# Side-chain replacements in a minibinder against a DUF7007 protein

The target is a DUF7007 domain-containing protein from Oscillospiraceae.

Target sequence: MREPSFSPWGEIQSCDTLYPGIYLVTTPGHGGIIVEPTAALYLSSNARKCGFRDGGYLCFEEDCCEQVVLRELLDRGMWKLPERIKDKEGFEKEINRTIEKYHPNYWRARAAGKTVPRPVTCSRQRKEAPTR

Starting binder: SRYRRRAERLLEENLGSSSMVFLRLIKEFLRLMDEPDPEKRSRYLRRAARKLERLAAVVDPRIAESVRELIRLVRRYDREKRRRYGLPPGGGQ

Structure prediction before any mutation:
Amino acid sequence: MREPSFSPWGEIQSCDTLYPGIYLVTTPGHGGIIVEPTAALYLSSNARKCGFRDGGYLCFEEDCCEQVVLRELLDRGMWKLPERIKDKEGFEKEINRTIEKYHPNYWRARAAGKTVPRPVTCSRQRKEAPTR
Amino acid sequence: SRYRRRAERLLEENLGSSSMVFLRLIKEFLRLMDEPDPEKRSRYLRRAARKLERLAAVVDPRIAESVRELIRLVRRYDREKRRRYGLPPGGGQ
Repeated sequence: MREPSFSPWGEIQSCDTLYPGIYLVTTPGHGGIIVEPTAALYLSSNARKCGFRDGGYLCFEEDCCEQVVLRELLDRGMWKLPERIKDKEGFEKEINRTIEKYHPNYWRARAAGKTVPRPVTCSRQRKEAPTR
Repeated sequence: SRYRRRAERLLEENLGSSSMVFLRLIKEFLRLMDEPDPEKRSRYLRRAARKLERLAAVVDPRIAESVRELIRLVRRYDREKRRRYGLPPGGGQ
């Protein structure tokens, strides 16, 4: 998987790989997380609903939506907090509070155990059905 | 400038902070001071202020005043630069 060369928020100034296919980018005046189509399958359907599609990528804005991706990666053991963060509990608490305030449907689903990692298979590619 | 020095102090005081979002927004403000396009700069400064307001609702109480200080700094800077370059008032929020 290659780092993205373009973002929905303008020209990329920096790019950090959180996991192969999942990138934290900054742009002039904005940024967020960009997820390649294949890597999006690692995220729960509840998390994917918090993002938007652009050019086939799944994107999450930096200050209210990217926290959902960070929560998913932490829950899956796919990413860990940066070593420079001394107060890891405070860091996670801010992520959780942001999600609870701005994505309460996701937070409720997580509390009910609906965002747990699932095996990715052809028979399990069905996303959570919003019309049920 | 006095805005840059104050923002740099906030950054230094909060380098060990558990709030990555706050640190990113301080750095964004510092970068935006160097944005040559005054209309683009004002748009991004106003967006940064809105991001800080969202952060203030969820941040640890121990750093909430620092977040509010940055909001005030960003908004004052934007107002002064808009006045200097003849841009429309942004509402002064």

Every structure and outcome here is computed by a prediction model, and none is measured.

## 1. Y44N + R62G

Y44N + R62G comes out far behind the starting design in the prediction. The binder's Y44, in helix 3, rests against target P28 and G29, while its loop residue R62 forms a salt bridge with target D87. With both replaced, the model cannot place the binder reliably. Either loss could be responsible.

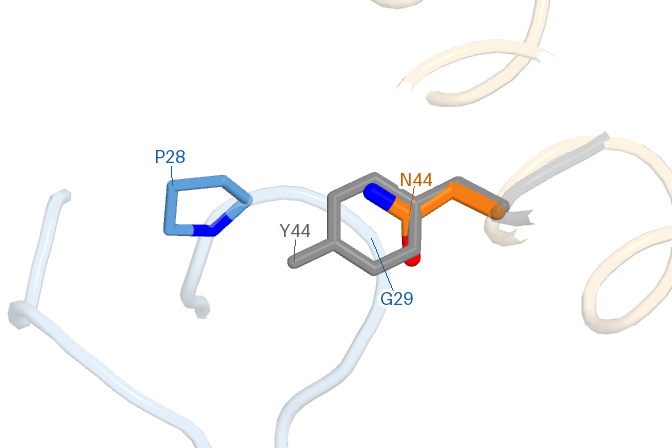
Y44N overlaid on the earlier pose near target P28 and G29, with the old side chain gray, the new one orange and target residues blue. These views use one predicted model apiece and draw its polar contacts as dashes; only those that persist from model to model count as bonds in the text.

## 2. L15R

L15R is predicted to improve binding greatly, and it becomes the running best. The leucine, in a binder loop, has no consistent target partner, and the arginine only grazes target R84. So faint a contact does not explain so large a gain.

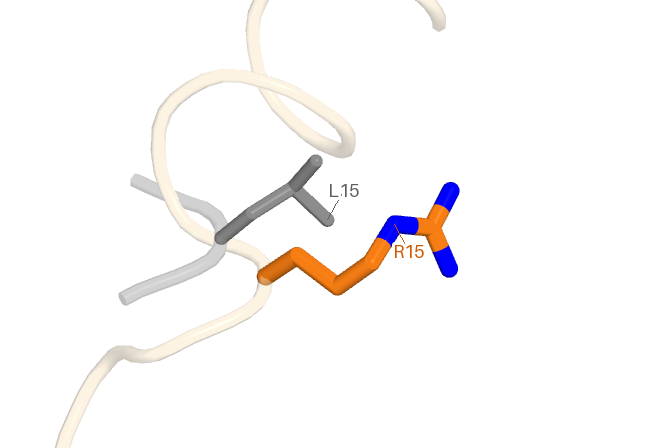
L15R, with no target residue close enough to be drawn.

## 3. S19N

S19N badly underperforms the running best in silico. The binder's loop serine hydrogen-bonds to E94 on a target helix, and with asparagine no dependable binding arrangement emerges. An amide can also donate hydrogen bonds, so the difficulty may be its greater size and different geometry.

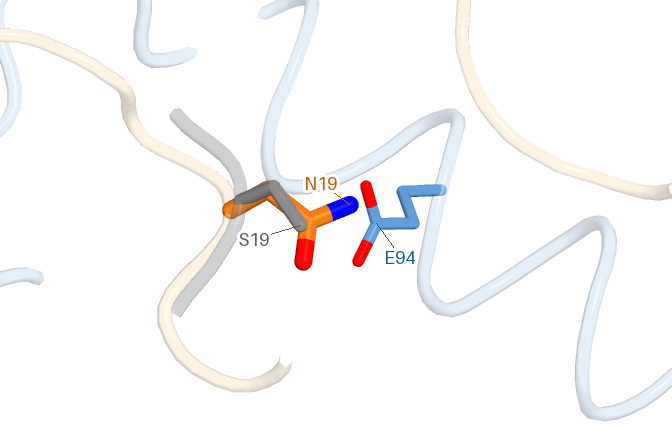
S19N overlaid on the earlier pose, beside target E94.

## 4. R47S

By the model, R47S is far less likely to bind. In the running best, R47 reaches from helix 3 to lie against target H30, hydrogen-bond to it and form a salt bridge with target E61. The serine variant has no clear placement, plausibly because a short, neutral side chain cannot span that gap.

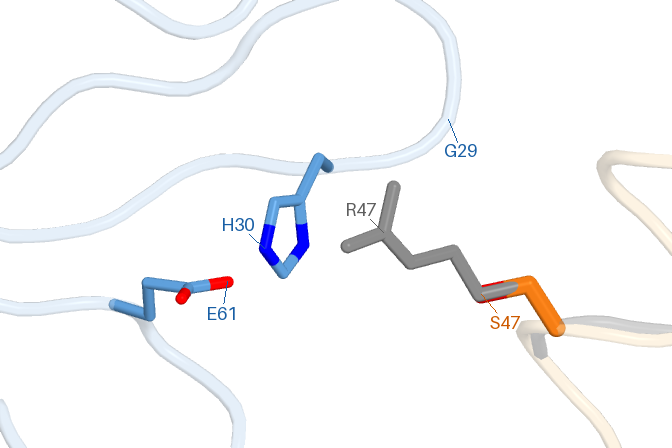
R47S overlaid on the earlier pose, with target G29, H30 and E61.

## 5. K51T

K51T is computed to be highly unfavorable. This helix 3 lysine hydrogen-bonds to the backbone of target G29, lies along target E62 and D63, and pairs its charge with E62. Threonine leaves the binder's position uncertain, suggesting that this acidic target loop needs a long, positive partner.

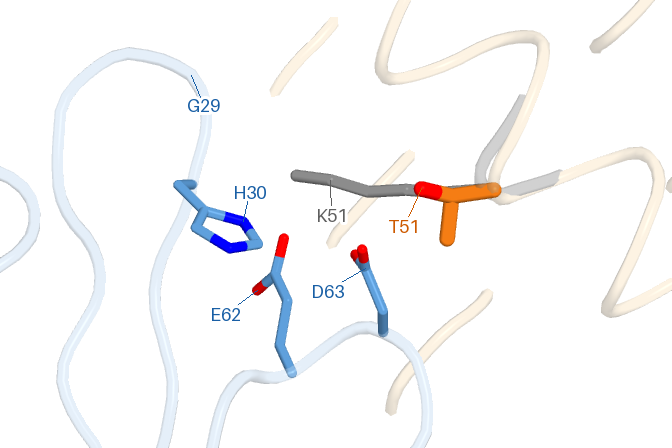
K51T overlaid on the earlier pose, with target G29, H30, E62 and D63.

## 6. V21F

V21F is predicted to impair binding severely. The valine, in binder helix 2, only brushes target Q67 and E94. Phenylalanine meets the hydrophobic target residues L70, W79, P82 and F91, but the binder now sits differently. The ring probably does not fit the original arrangement, so its attractive-looking contacts may come at the expense of the wider interface.

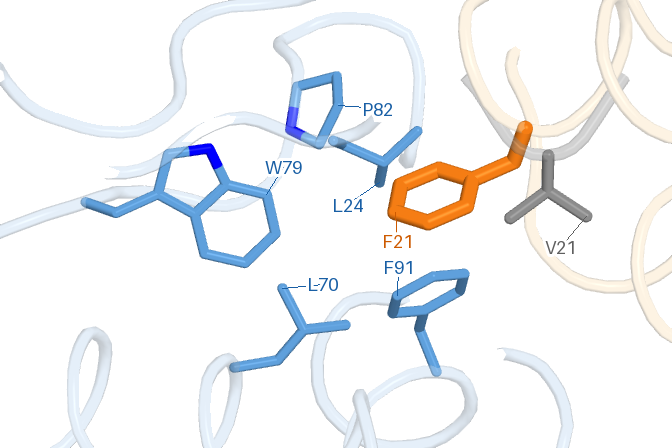
V21F with the old binder overlaid on the new pose, among target L24, L70, W79, P82 and F91.

## 7. M20Y + A57I

M20Y + A57I outperforms the running best in silico, and both replacements are carried forward. In helix 2, the methionine touches target I85 and F91. Tyrosine keeps F91, reaches target L70 and hydrogen-bonds to target E66, while binder R24 settles against target E62. In helix 3, position 57 contacts target K101 before and after. A ring with a polar tip seems well suited to a hydrophobic patch with an acidic edge, though neither replacement is tested alone.

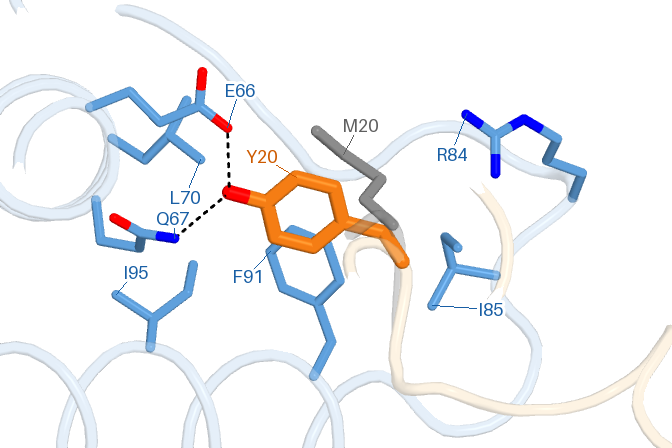
M20Y among target residues including E66, L70, I85 and F91.

## 8. I63T

The prediction puts I63T far behind. Neither side chain at this binder loop position keeps a target contact. Elsewhere, binder K51 loses its hydrogen bond to target H30 and its packing against E62, binder R54 leaves target Y102, and binder V59 meets target E94. The isoleucine may support the binder's own structure, positioning helix 3 indirectly.

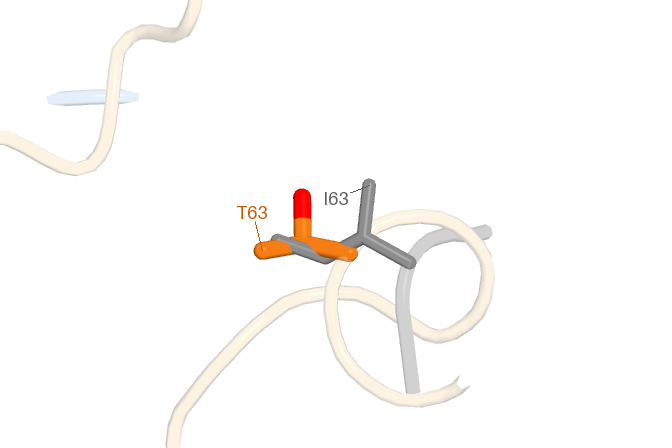
I63T, with no target residue near enough to show.

## 9. K51N

K51N makes the design much less likely to bind, by the model. The binder's lysine hydrogen-bonds to target G29 and H30 and forms a salt bridge with E62, whereas asparagine yields no trustworthy complex. As with threonine, polarity apparently cannot substitute for reach and charge.

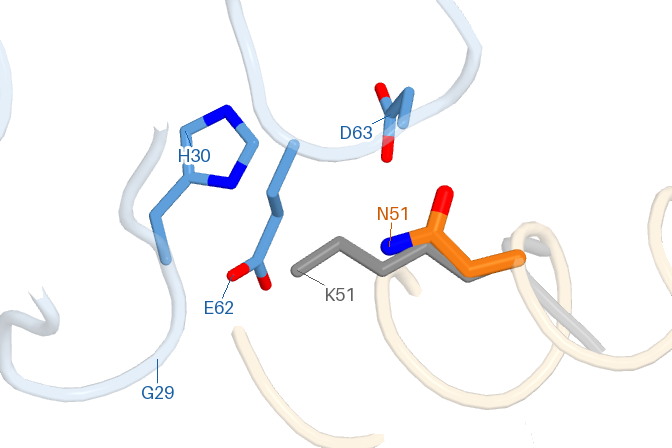
K51N overlaid on the earlier pose, near target G29, H30, E62 and D63.

## 10. Y44D

Y44D is computed to be roughly neutral, so tyrosine stays. The binder's ring covers target P28 and G29, while aspartate touches only G29. An aromatic side chain appears dispensable here. That casts suspicion on R62G in the first variant, although aspartate is an imperfect stand-in for asparagine.

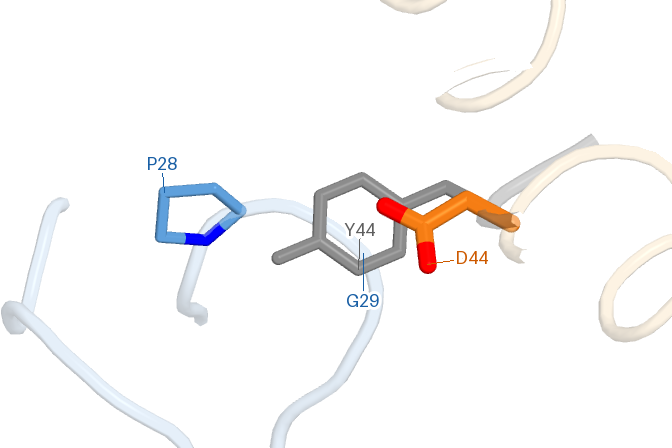
Y44D beside target P28 and G29.

## 11. E28R

E28R comes out ahead in the prediction and joins the running best. The helix 2 glutamate simply rests on target G29. Arginine lies against target G29 and H30, hydrogen-bonds to their backbones and forms a salt bridge with target E62. Reversing the charge likely helps because it gives that acidic neighbor a complementary partner.

Nearby, binder K51 gives up its hydrogen bond to target G29 and gains a salt bridge with D63. Binder Y20 and R54 add packing against target E66 and D63, respectively.

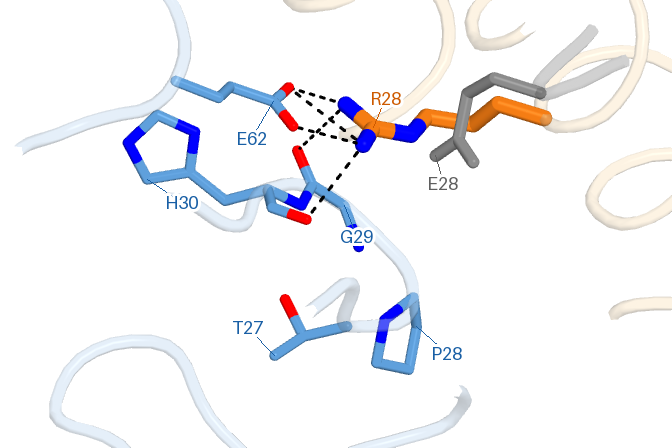
E28R with target T27, P28, G29, H30 and E62.

## 12. Y44N + V58E

Y44N + V58E underperforms in silico. Binder N44 retains the contacts with target P28 and G29. Further along helix 3, V58 nestles against target R97 and T98, and glutamate trades this for a backbone hydrogen bond to R97 and a salt bridge with target K101. Binder R54 also stops packing against target D63 and Y102, though contacts appear around target P28 and Q13. Lost packing may outweigh these gains, but the replacements' effects cannot be separated.

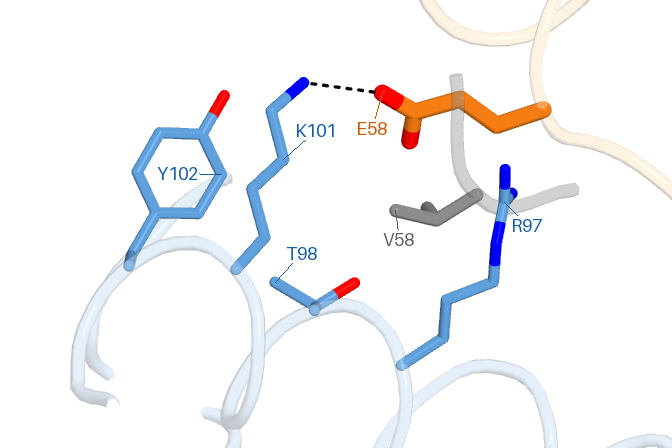
V58E with target R97, T98, K101 and Y102.

## 13. G16Y + R24K

G16Y + R24K comes out about level in the prediction and is not kept. At binder loop position 16, tyrosine skims target R84 just as glycine does. In helix 2, lysine preserves the arginine's salt bridges with target E62 and E66, while its packing shifts from E62 to target T26. Positive charge seems to be the important feature there.

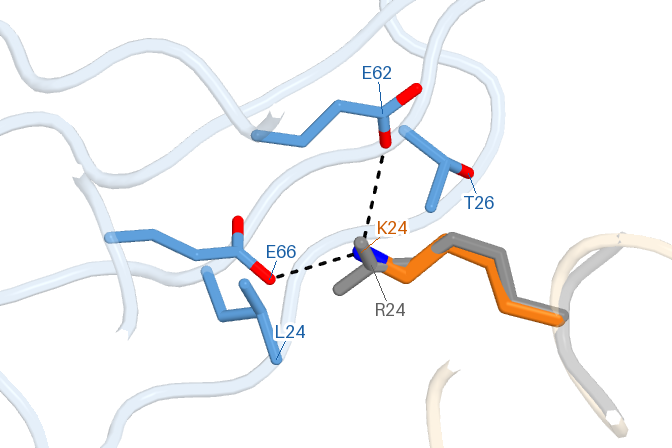
R24K with target L24, T26, E62 and E66.

## 14. Y20N + V59K

Y20N + V59K is predicted to impair binding sharply. Binder Y20 hydrogen-bonds to target E66 and Q67 and presses against E66, L70 and F91, while the binder's loop residue V59 only skirts target E94 and R97. The variant finds no convincing position. Losing the ring is a plausible cause, but a lysine near target R97 could also add repulsion.

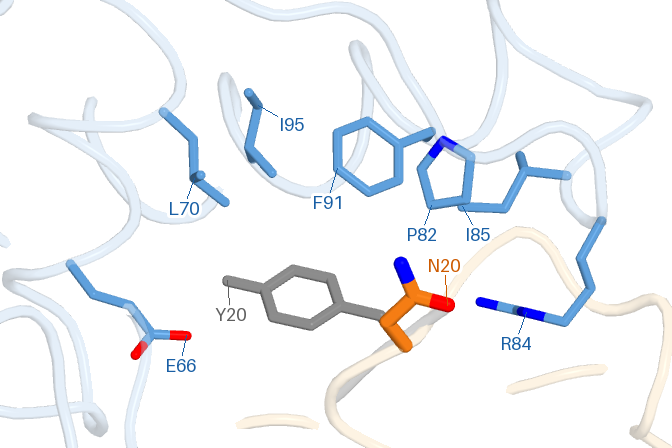
Y20N overlaid on the earlier pose, with target residues including E66, L70 and F91.

## 15. S17D + L55H

S17D + L55H is computed to be strongly unfavorable. The binder's loop residue S17 makes a backbone hydrogen bond to target R84, and aspartate holds no lasting contact. In helix 3, histidine leans on target E94, which the leucine hardly reaches. The cost could come from a disturbed loop, a polar ring replacing a hydrophobic side chain, or both.

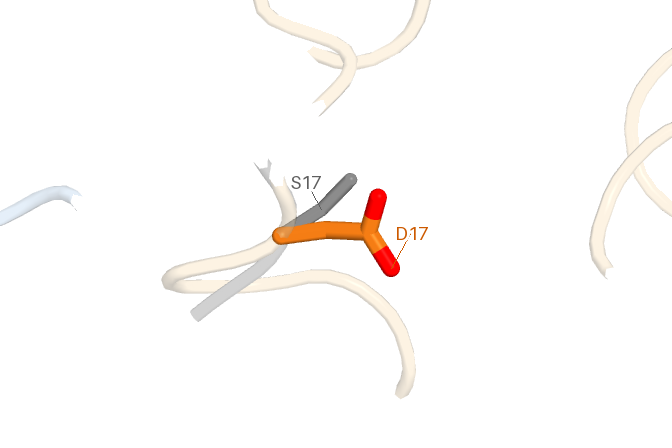
S17D, with no target residue within drawing distance.

## 16. S19H

S19H is less likely to bind, by the model. Histidine keeps this binder loop's hydrogen bond to target E94, so the contacts do not account for the decline. Together with the larger setback from asparagine, it suggests a preference for serine's small size.

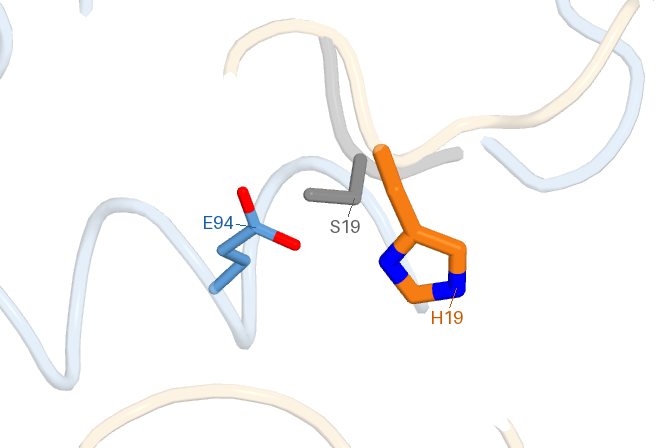
S19H beside target E94.

## 17. K51R

K51R roughly ties the running best in silico, and lysine remains. The binder's lysine forms salt bridges with target E62 and D63 and hydrogen-bonds to H30. Arginine keeps the D63 bridge and hydrogen-bonds to the E62 backbone instead. Unlike threonine and asparagine, it is long and positive, which probably explains why it is tolerated.

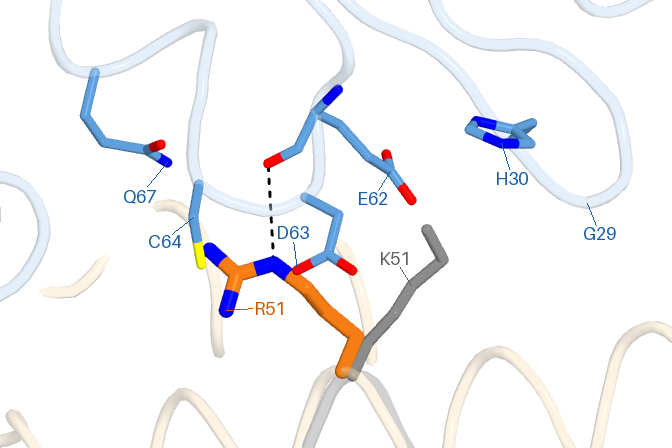
K51R with target residues including H30, E62 and D63.

## 18. Y20S + D60Y

Y20S + D60Y falls far behind in the prediction. The binder's D60, in a loop, has only glancing contact with target R97, whereas Y20 is well seated against target E66, L70 and F91. No reliable complex is modelled for the variant. Removing the ring is again the likelier cause, although the accompanying replacement may contribute.

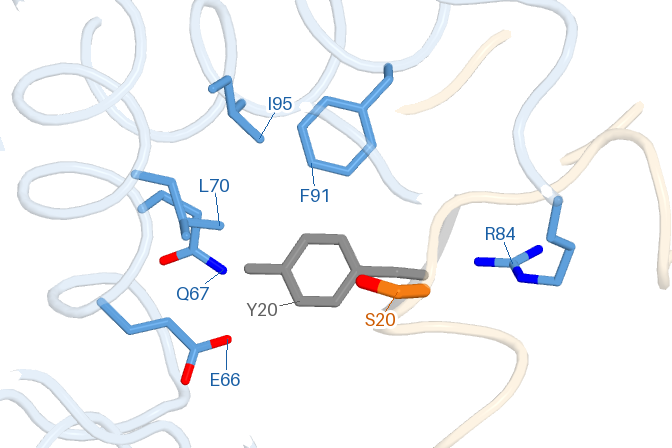
Y20S overlaid on the earlier pose, with target residues including E66, Q67, L70 and F91.

## 19. V21I

V21I is predicted to leave binding about unchanged and is not adopted. Like the binder's valine, isoleucine lightly touches target Q67 and E94, and it also grazes E66. Binder R24 loses its packing against target E62. The site seems to accommodate an extra carbon, though not a phenyl ring.

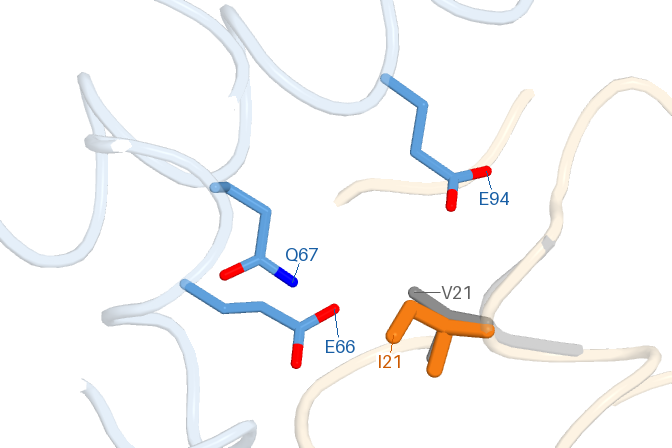
V21I with target E66, Q67 and E94.

## What the target wants from a binder

The best design carries L15R + M20Y + E28R + A57I. It far outperforms the start in silico, and its interface is predicted with confidence.

Final binder: SRYRRRAERLLEENRGSSSYVFLRLIKRFLRLMDEPDPEKRSRYLRRAARKLERLAIVVDPRIAESVRELIRLVRRYDREKRRRYGLPPGGGQ

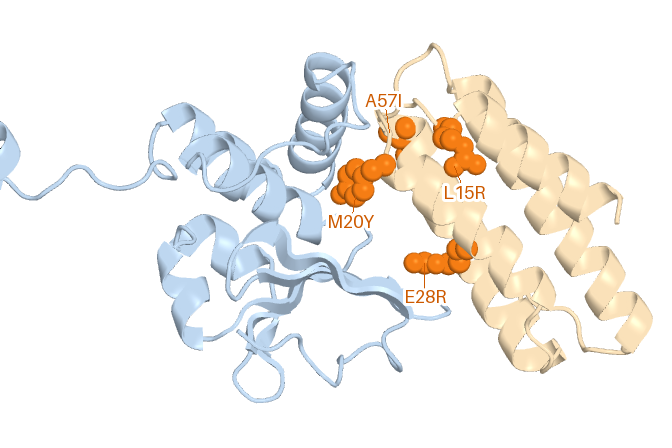
The final complex, with the target pale blue, the binder pale orange and side chains that differ from the start as orange spheres.

The predictions favor long, positive side chains facing the target's acidic E62, D63 and E66. Binder positions 24, 28, 51 and 54 supply them, and either lysine or arginine appears acceptable at 24 and 51. Arginine is also favored at 15, for unclear reasons, and over serine at 47, although R47 is not among the final design's main contacts.

Against target L70 and F91, the favored designs place tyrosine at binder position 20, combining packing with hydrogen bonds, though all the evidence comes from paired replacements. They also keep the binder's small S19 beside target E94, V58 against target R97 and T98, and R62 paired with target D87. Binder position 44 looks more forgiving.

The predictions disfavor short, neutral residues at binder position 51, larger ones at 19, a bulky ring at 21 and threonine in place of I63, which matters despite having no steady contact with the target.